Mutations in a minibinder against a pyridoxamine 5'-phosphate oxidase family protein

The target was a pyridoxamine 5'-phosphate oxidase family protein from the Rhizobium/Agrobacterium group, possibly a single domain of it. The site combined tryptophan-rich helices, strand phenylalanines and loops bearing acidic residues and prolines. All structures and binding outcomes here were computed, and none was measured experimentally.

Target sequence: MMQLRDMGEQDCLAFLAGHTRGHLACLGEKYPYIVPIQHAYEKDRLFIFSMPGLKIDLLRAHSPACVQVEEFGENRTWKSVLVQGTYDELTDTPARHDERLHAWSLLQKQPFWWEPGSLALNSESEDNPAPSIFFDISIDVVSGRQVV

Starting 93-residue binder: QKYTGKFSELDAEMAVSMLKQLLEKYGEDEEDISEYLEEALKVAKKNGIDVSKVSKTPKELYDALEDEEDEEVIQTLAPIAMILIRIVARNRQ

Folding the sequences together gives this model.
């Protein structure tokens, strides 16, 4: 018998540790802005790469954001975890150098980890060689639901 | 953000790593990658980057990346990598 059930915190965190793709939601001017992401989970952070673009502009203006991660299984089963968190940019400065290196080391374990971050809508439409942006979403609240 | 002429050492390494992965994924299976590389080199030149010694075919560029350790060459390739990656992403949406 299939039933909708809440996931406990430990199950949510284990789910995040086992998945690398999701969707990032941030506050847009009129509508929520949602894009696919690839992330590396460690402890209370989801590390993400991006090129400059609309999502970065929005996150810099309003740091609360959500990440949703889901999985669909056989027989109409599924799991969905929601992260409510805060944007933390790992700037290219001496103070953040080790964290930036660490984010890269985690992300590069995934093949083609840079692809989702390269699909930005760019309000500054030039093909200039702007630096890479690494950030994390610091997890404030995690919750989840599943159908087993 | 405006290009300032040099990537940090870390960011240059990351950019070249992304370029390797891009060329590996698309290099043999995509006829368009040569056109995108040519476009990237034109944009790089417009941004003041000396592209005269950069391999102009994806295959030659990929092969050259396997052995490249010269920091000046890596600094040249890093902005080209970021331009190419964005061009490829834009055209594959």
């Amino acid at each position: 018998m299939m039933q909708l059930r809440d996931m406990g915190e430990q199950d949510c965190l284990a789910f995040l540790a086992g998945h690398t793709r999701g969707h990032l939601a941030c506050l847009g001017e009129k509508y929520p802005y949602i894009v696919p992401i690839q992330h590396a989970y460690e402890k209370d952070r989801l590390f993400i790469f991006s090129m400059p673009g609309l999502k970065i502009d929005l996150l810099r203006a309003h740091s609360p954001a959500c990440v949703q991660v889901e999985e669909f299984g056989e027989n109409r089963t599924w799991k969905s975890v929601l992260v409510q968190g805060t944007y933390d940019e790992l700037t290219d400065t001496p103070a953040r150098h080790d964290e930036r290196l660490h984010a890269w080391s985690l992300l590069q374990k995934q093949p083609f980890w840079w692809e989702p971050g390269s699909l930005a809508l760019n309000s500054e439409s030039e093909d200039n060689p702007a630096p890479s942006i690494f950030f994390d979403i610091s997890i404030d609240v995690v919750s989840g639901r599943q159908v087993v | 953000q405006k290009y300032t002429g040099k990537f940090s050492e870390l960011d240059a390494e990351m950019a070249v790593s992304m370029l390797k992965q891009l060329l590996e994924k698309y290099g043999e299976d995509e006829e368009d990658i040569s056109e995108y590389l040519e476009e990237a080199l034109k944009v790089a030149k417009k941004n003041g980057i000396d592209v005269s010694k950069v391999s102009k075919t994806p295959k030659e560029l990929y092969d050259a990346l396997e052995d490249e350790e010269d920091e000046e060459v890596i600094q040249t390739l890093a902005p080209i990598a970021m331009i190419l990656i964005r061009i490829v992403a834009r055209n594959r949406q």

Initially, binder helix 1 lay along target Arg100, Trp104 and Trp114, helix 2 touched target Asp127, and helix 4 met target Met51 and Pro129. Each mutant was made from, and compared with, the baseline, meaning the best design up to that point.

1. Mutating valine 43 to alanine in helix 2 was predicted to be beneficial. Alanine still touched target Asp127, and binder Ile83 gained contact with target Asn128. The smaller side chain may have let this target loop settle closer. The mutant became the baseline.

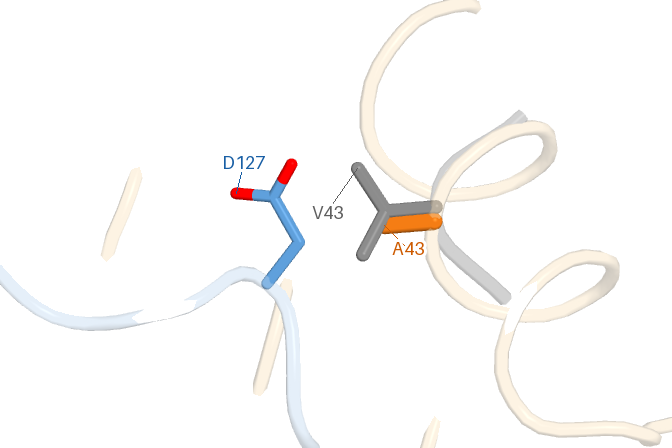
Valine 43 to alanine beside target Asp127, with the old side chain gray, the new one orange and target residues blue. Each close-up shows one of several predicted models, with close polar atoms joined by dashes; the text goes by what most predictions agree on, which may be fewer bonds.

2. Glycine 27 to isoleucine in helix 1, with arginine 86 to lysine in helix 4, was predicted to be beneficial. Position 27 had no lasting target contact in either form. Lysine, like arginine, lay against target Met51, but it hydrogen-bonded to the backbone of both Ser125 and Asn128, whereas arginine had bonded to Ser125. An amine suits exposed backbone carbonyls, although neither mutation was tested alone. Both were retained.

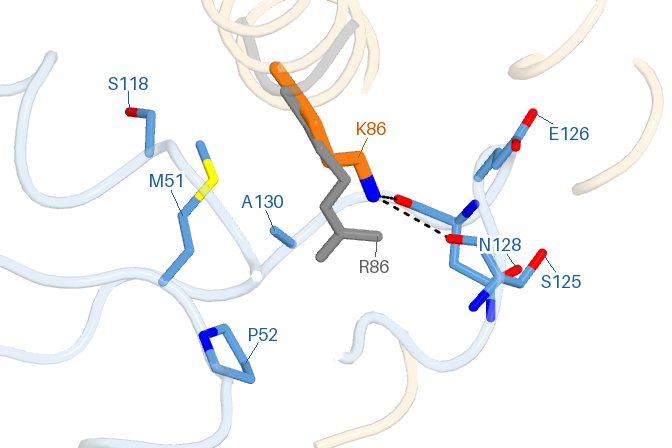
Arginine 86 to lysine, with target Met51, Ser125 and Asn128.

3. A strongly deleterious effect was predicted for aspartate 11 to serine with methionine 18 to aspartate, both in helix 1. Serine replaced a salt bridge to target Arg100 with hydrogen bonds to Arg100 and Asp92. Asp18 hydrogen-bonded to target Trp104 but lost methionine's contact with Trp114, and the binder shifted. Placing a charge among aromatic rings was plausibly costly. The pair was discarded.

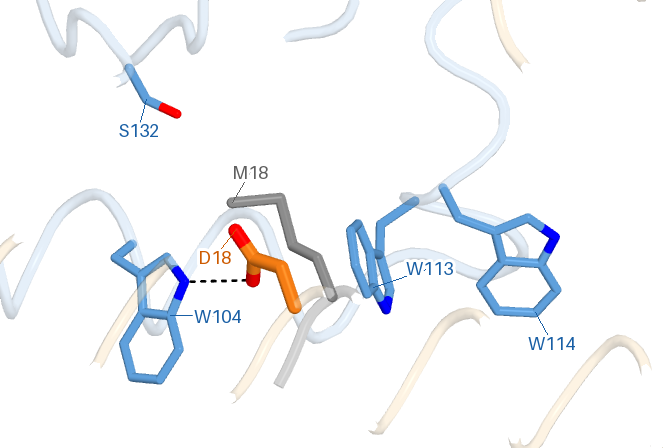
Methionine 18 to aspartate, with target Trp104, Trp113 and Trp114.

4. Asparagine 47 to isoleucine, in helix 2, was predicted to be deleterious and was dropped. Both residues rested on target Pro129, but only asparagine could hydrogen-bond to the backbone of Asp127. That bond probably helped anchor the loop.

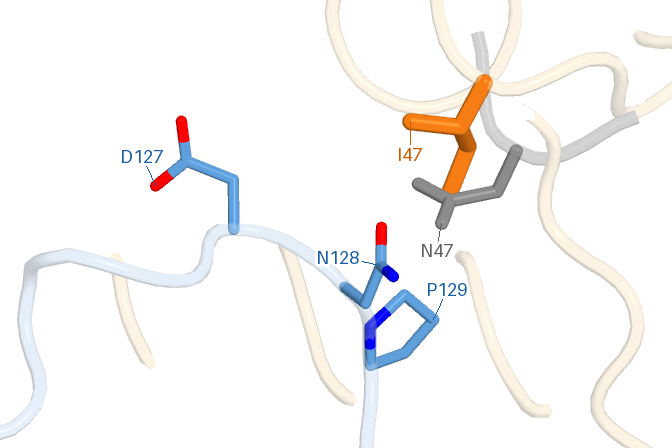
Asparagine 47 to isoleucine, with target Asp127 and Pro129.

5. For isoleucine 83 to leucine in helix 4, the prediction was neutral. Leucine preserved the contacts with target Asn128 and Pro129 and also reached Asp127, suggesting that either aliphatic shape fitted. The baseline kept isoleucine.

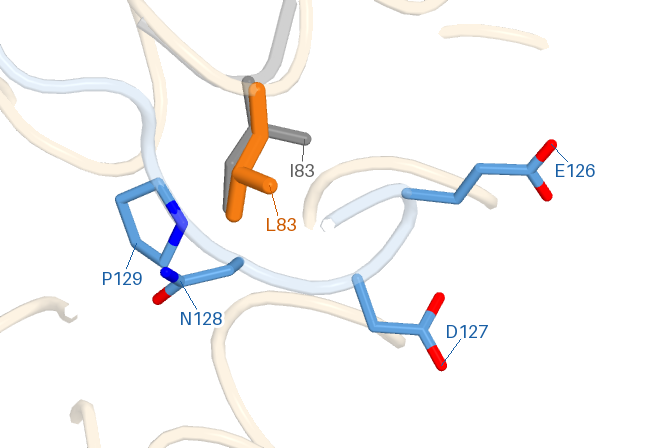
Isoleucine 83 to leucine, with target Asp127, Asn128 and Pro129.

6. Glutamine 21 to lysine in helix 1, combined with glutamate 69 to lysine in a loop, was predicted to be beneficial. Lys21 lay against target Trp114 as glutamine had, and position 69 stayed clear of the target. The contacts did not explain the gain, though lysine suits an aromatic face and added positive charge might complement this acidic target. Both mutations entered the baseline.

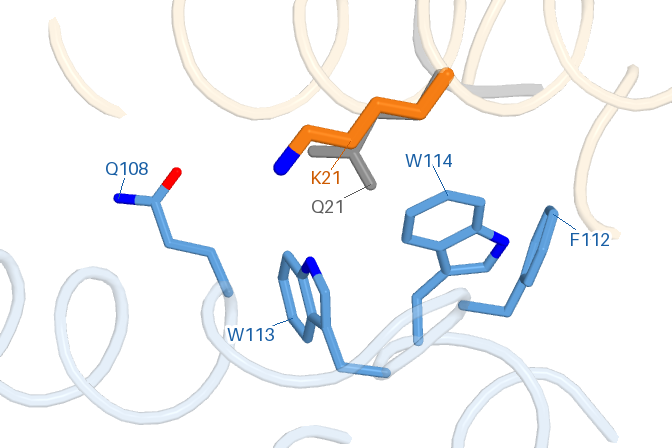
Glutamine 21 to lysine, with target Phe112 and Trp114.

7. Isoleucine 49 to phenylalanine in a loop, with alanine 89 to tryptophan in helix 4, was predicted to be strongly deleterious. Phenylalanine turned a marginal contact with target Pro129 into a fuller one. Where alanine had touched only target Ser118, tryptophan also reached Leu119 and Glu115, hydrogen-bonding to the latter's backbone. Despite the added contacts, one or both rings may have been too bulky. Neither was kept.

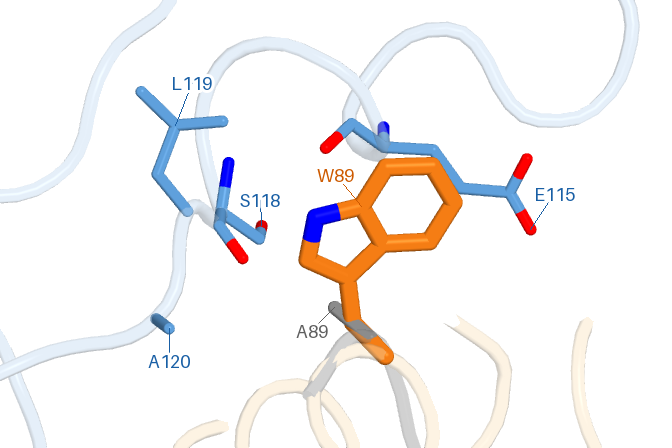
Alanine 89 to tryptophan, with target Glu115, Ser118 and Leu119.

8. The prediction for leucine 22 to valine in helix 1 was strongly deleterious. Leucine had only grazed target Phe112 and Trp114, while valine sat against Trp113 and Trp114. Elsewhere, binder Leu10 lost target Arg100 and Trp104, and binder Met18 lost Trp114. The shorter, β-branched residue may have altered how the whole helix was seated. Leucine stayed.

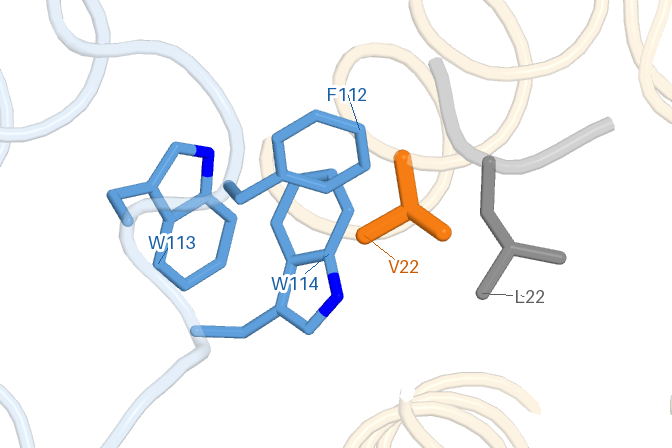
Leucine 22 to valine, with target Phe112, Trp113 and Trp114.

9. Leucine 10 to phenylalanine, in helix 1, was predicted to be deleterious. The ring kept leucine's contacts with target His97, Arg100, Leu101 and Trp104 and extended to Phe134. No lost contact accounted for the result, but the pocket may already have been well filled. The baseline was unchanged.

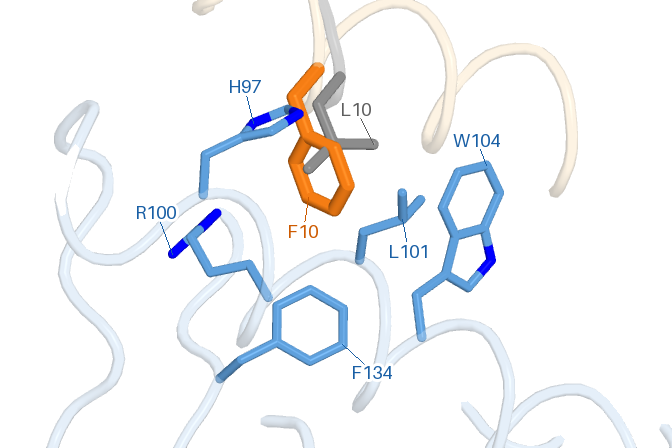
Leucine 10 to phenylalanine, with target His97, Arg100, Leu101, Trp104 and Phe134.

10. Changing methionine 14 to tyrosine in helix 1 was predicted to be strongly deleterious. Methionine had nestled against target Trp104 and Phe134, whereas the mutant could not be placed reliably on the target. A rigid ring with a hydroxyl probably did not fit this nonpolar space, and the mutation was rejected.

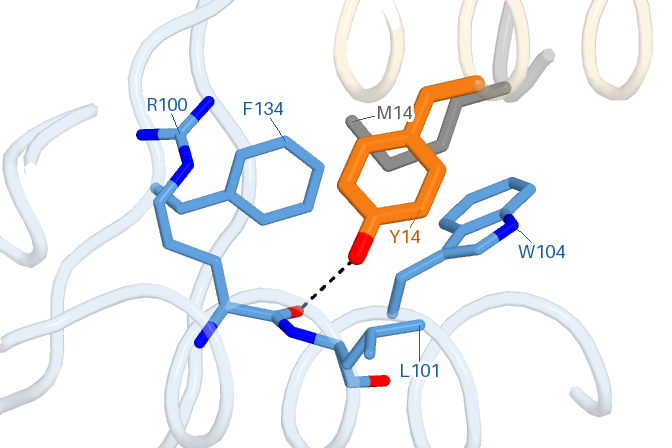
Methionine 14 to tyrosine, with target Trp104 and Phe134.

11. Methionine 18 to phenylalanine, one helical turn along, was predicted to be strongly deleterious and was set aside. Methionine had contacted target Trp113 and Trp114, and the mutant's binding mode was uncertain. Taken with the aspartate in mutant 3, this suggested a need for both nonpolar character and flexibility.

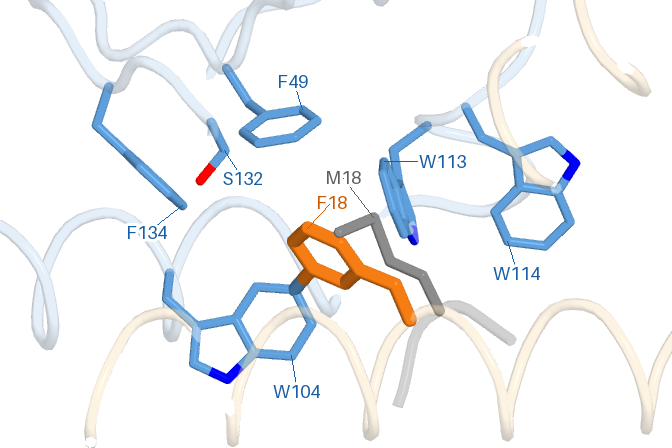
Methionine 18 to phenylalanine, with target Trp113 and Trp114.

12. Methionine 82 to phenylalanine and lysine 86 to tyrosine, both in helix 4, were together predicted to be strongly deleterious. In the baseline, Met82 touched target Ala130, while Lys86 lay on target Met51 and bonded to the backbone of Glu126 and Asn128. The mutant gave no dependable complex, so crowding and loss of the amine were both possible causes. The pair was not adopted.

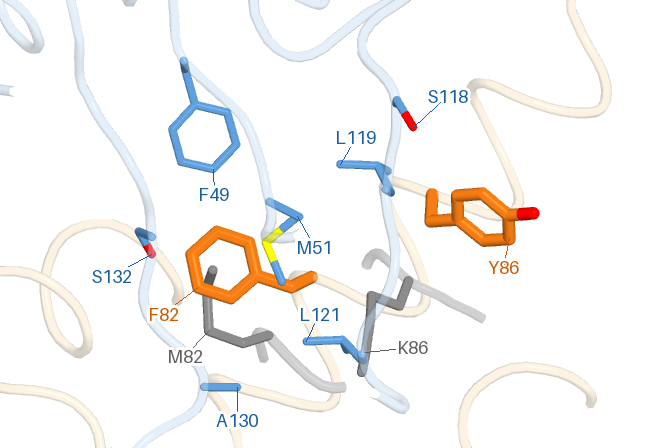
Methionine 82 to phenylalanine and lysine 86 to tyrosine, with target Met51 and Ala130.

13. A single mutation, methionine 82 to tryptophan, was predicted to be strongly deleterious. The indole left target Ala130 for Phe49, Met51 and Ser132. Meanwhile, binder Ile83 lost target Asn128, binder Ile85 lost target Met51, and binder Lys86 lost its backbone bond to target Glu126. The large ring apparently displaced its neighbors, and methionine was retained.

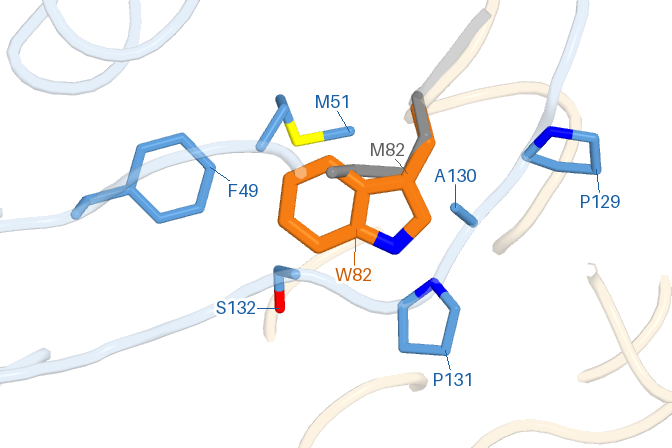
Methionine 82 to tryptophan, with target Phe49, Met51, Ala130 and Ser132.

14. Asparagine 47 to leucine in helix 2, with isoleucine 85 to leucine in helix 4, had a strongly deleterious predicted effect. Leu47 touched target Asn128 and Pro129 but, like isoleucine in mutant 4, lacked the bond to the Asp127 backbone. Leu85 kept target Trp114 and lost Met51. Either loss could have contributed, and both mutations were dropped.

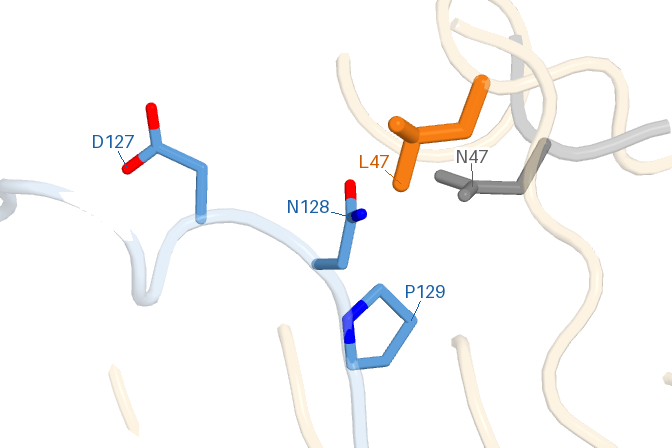
Asparagine 47 to leucine, with target Asp127, Asn128 and Pro129.

15. Phenylalanine 7 to leucine in the N-terminal loop, with methionine 82 to phenylalanine, was predicted to be strongly deleterious. Position 7 exchanged faint contacts with target Pro129 and Ala130 for Pro131, and position 82 moved from target Ala130 to Met51. As in mutant 13, binder Ile83 lost target Asn128 and binder Lys86 lost its bond to the Glu126 backbone. This again suggested disruption by a ring at 82, although Leu7 may have contributed. The baseline stood.

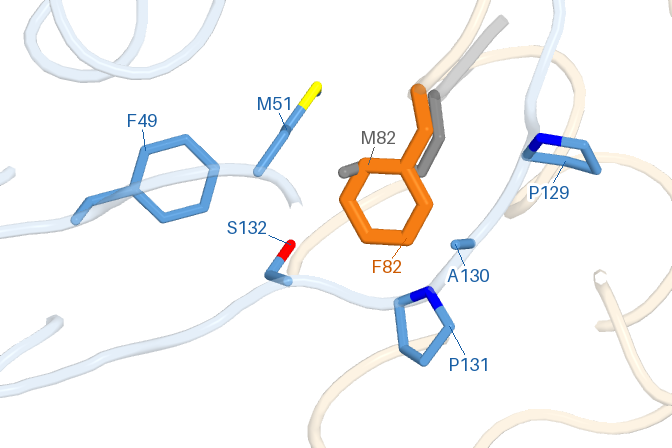
Methionine 82 to phenylalanine, with target Met51 and Ala130.

16. Isoleucine 49 to leucine with glutamine 93 to histidine, both in loops, was predicted to be neutral. Position 49 still only brushed target Pro129, and histidine gave up glutamine's contact with target Leu119. Both contacts appeared peripheral, and neither mutation was carried forward.

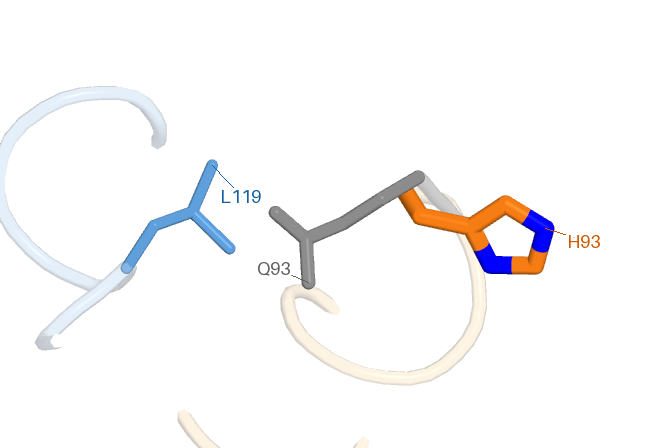
Glutamine 93 to histidine, with target Leu119.

17. Aspartate 11 to arginine with leucine 22 to glutamate, both in helix 1, was predicted to be strongly deleterious and was discarded. No trustworthy placement emerged. Arginine would put a like charge beside target Arg100, formerly aspartate's salt-bridge partner, although it would remove the repulsion from target Asp92. Glutamate would bring charge near target Phe112 and Trp114. The two effects could not be separated.

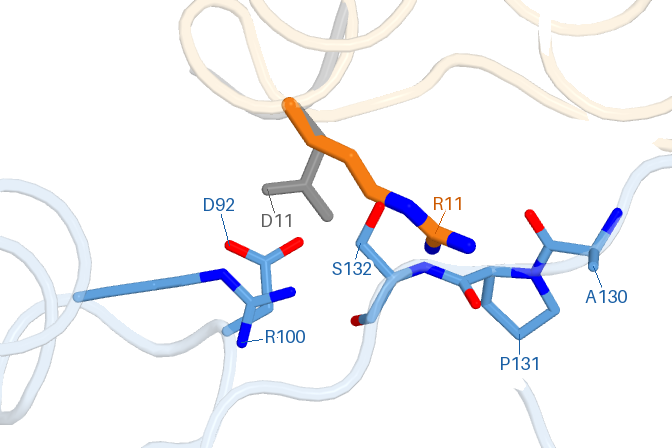
Aspartate 11 to arginine, overlaid on the baseline's pose, with target Asp92 and Arg100.

The best design was mutant 6, which carried Lys21, Ile27, Ala43, Lys69 and Lys86. It was predicted to be a large improvement on the start, with a confidently modelled interface.

Final sequence: QKYTGKFSELDAEMAVSMLKKLLEKYIEDEEDISEYLEEALKAAKKNGIDVSKVSKTPKELYDALEDEKDEEVIQTLAPIAMILIKIVARNRQ

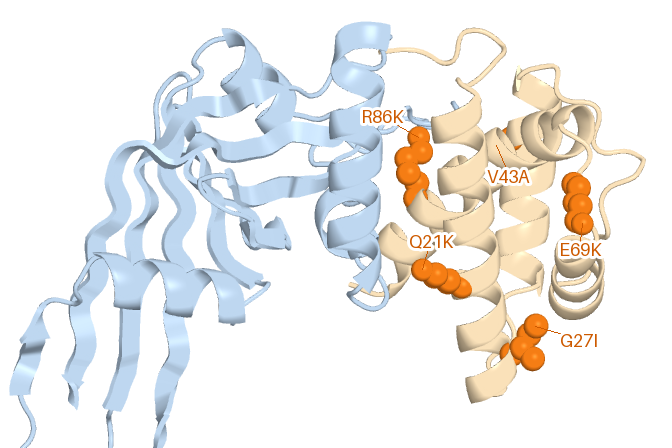
The final complex, with the target pale blue, the binder pale orange and side chains that differ from the start as orange spheres.

Against the target's aromatic patch of Trp104, Trp113, Trp114 and Phe134, the predictions favored nonpolar, non-aromatic side chains on helix 1: Leu10, Met14 and Met18, with Leu22 at the edge. They were also consistent with keeping binder Asp11 opposite target Arg100 and binder Ile85 against target Met51 and Trp114, although these were changed only in pairs.

Along the target loop from Glu126 to Ala130, the predictions favored a small residue at binder position 43, a hydrogen-bonding asparagine at 47, a flexible methionine at 82 and either isoleucine or leucine at 83. Lysine 86, which bonded to this loop's backbone, and lysine 21, on target Trp114, each belonged to a favorable pair.

The predictions disfavored aromatic rings at binder positions 10, 14, 18 and 82, valine at 22 and loss of the polar group at 47. Less certainly, they argued against acidic residues at 18 or 22 and added bulk at 49 or 89. Larger side chains often added contacts without improving predicted binding.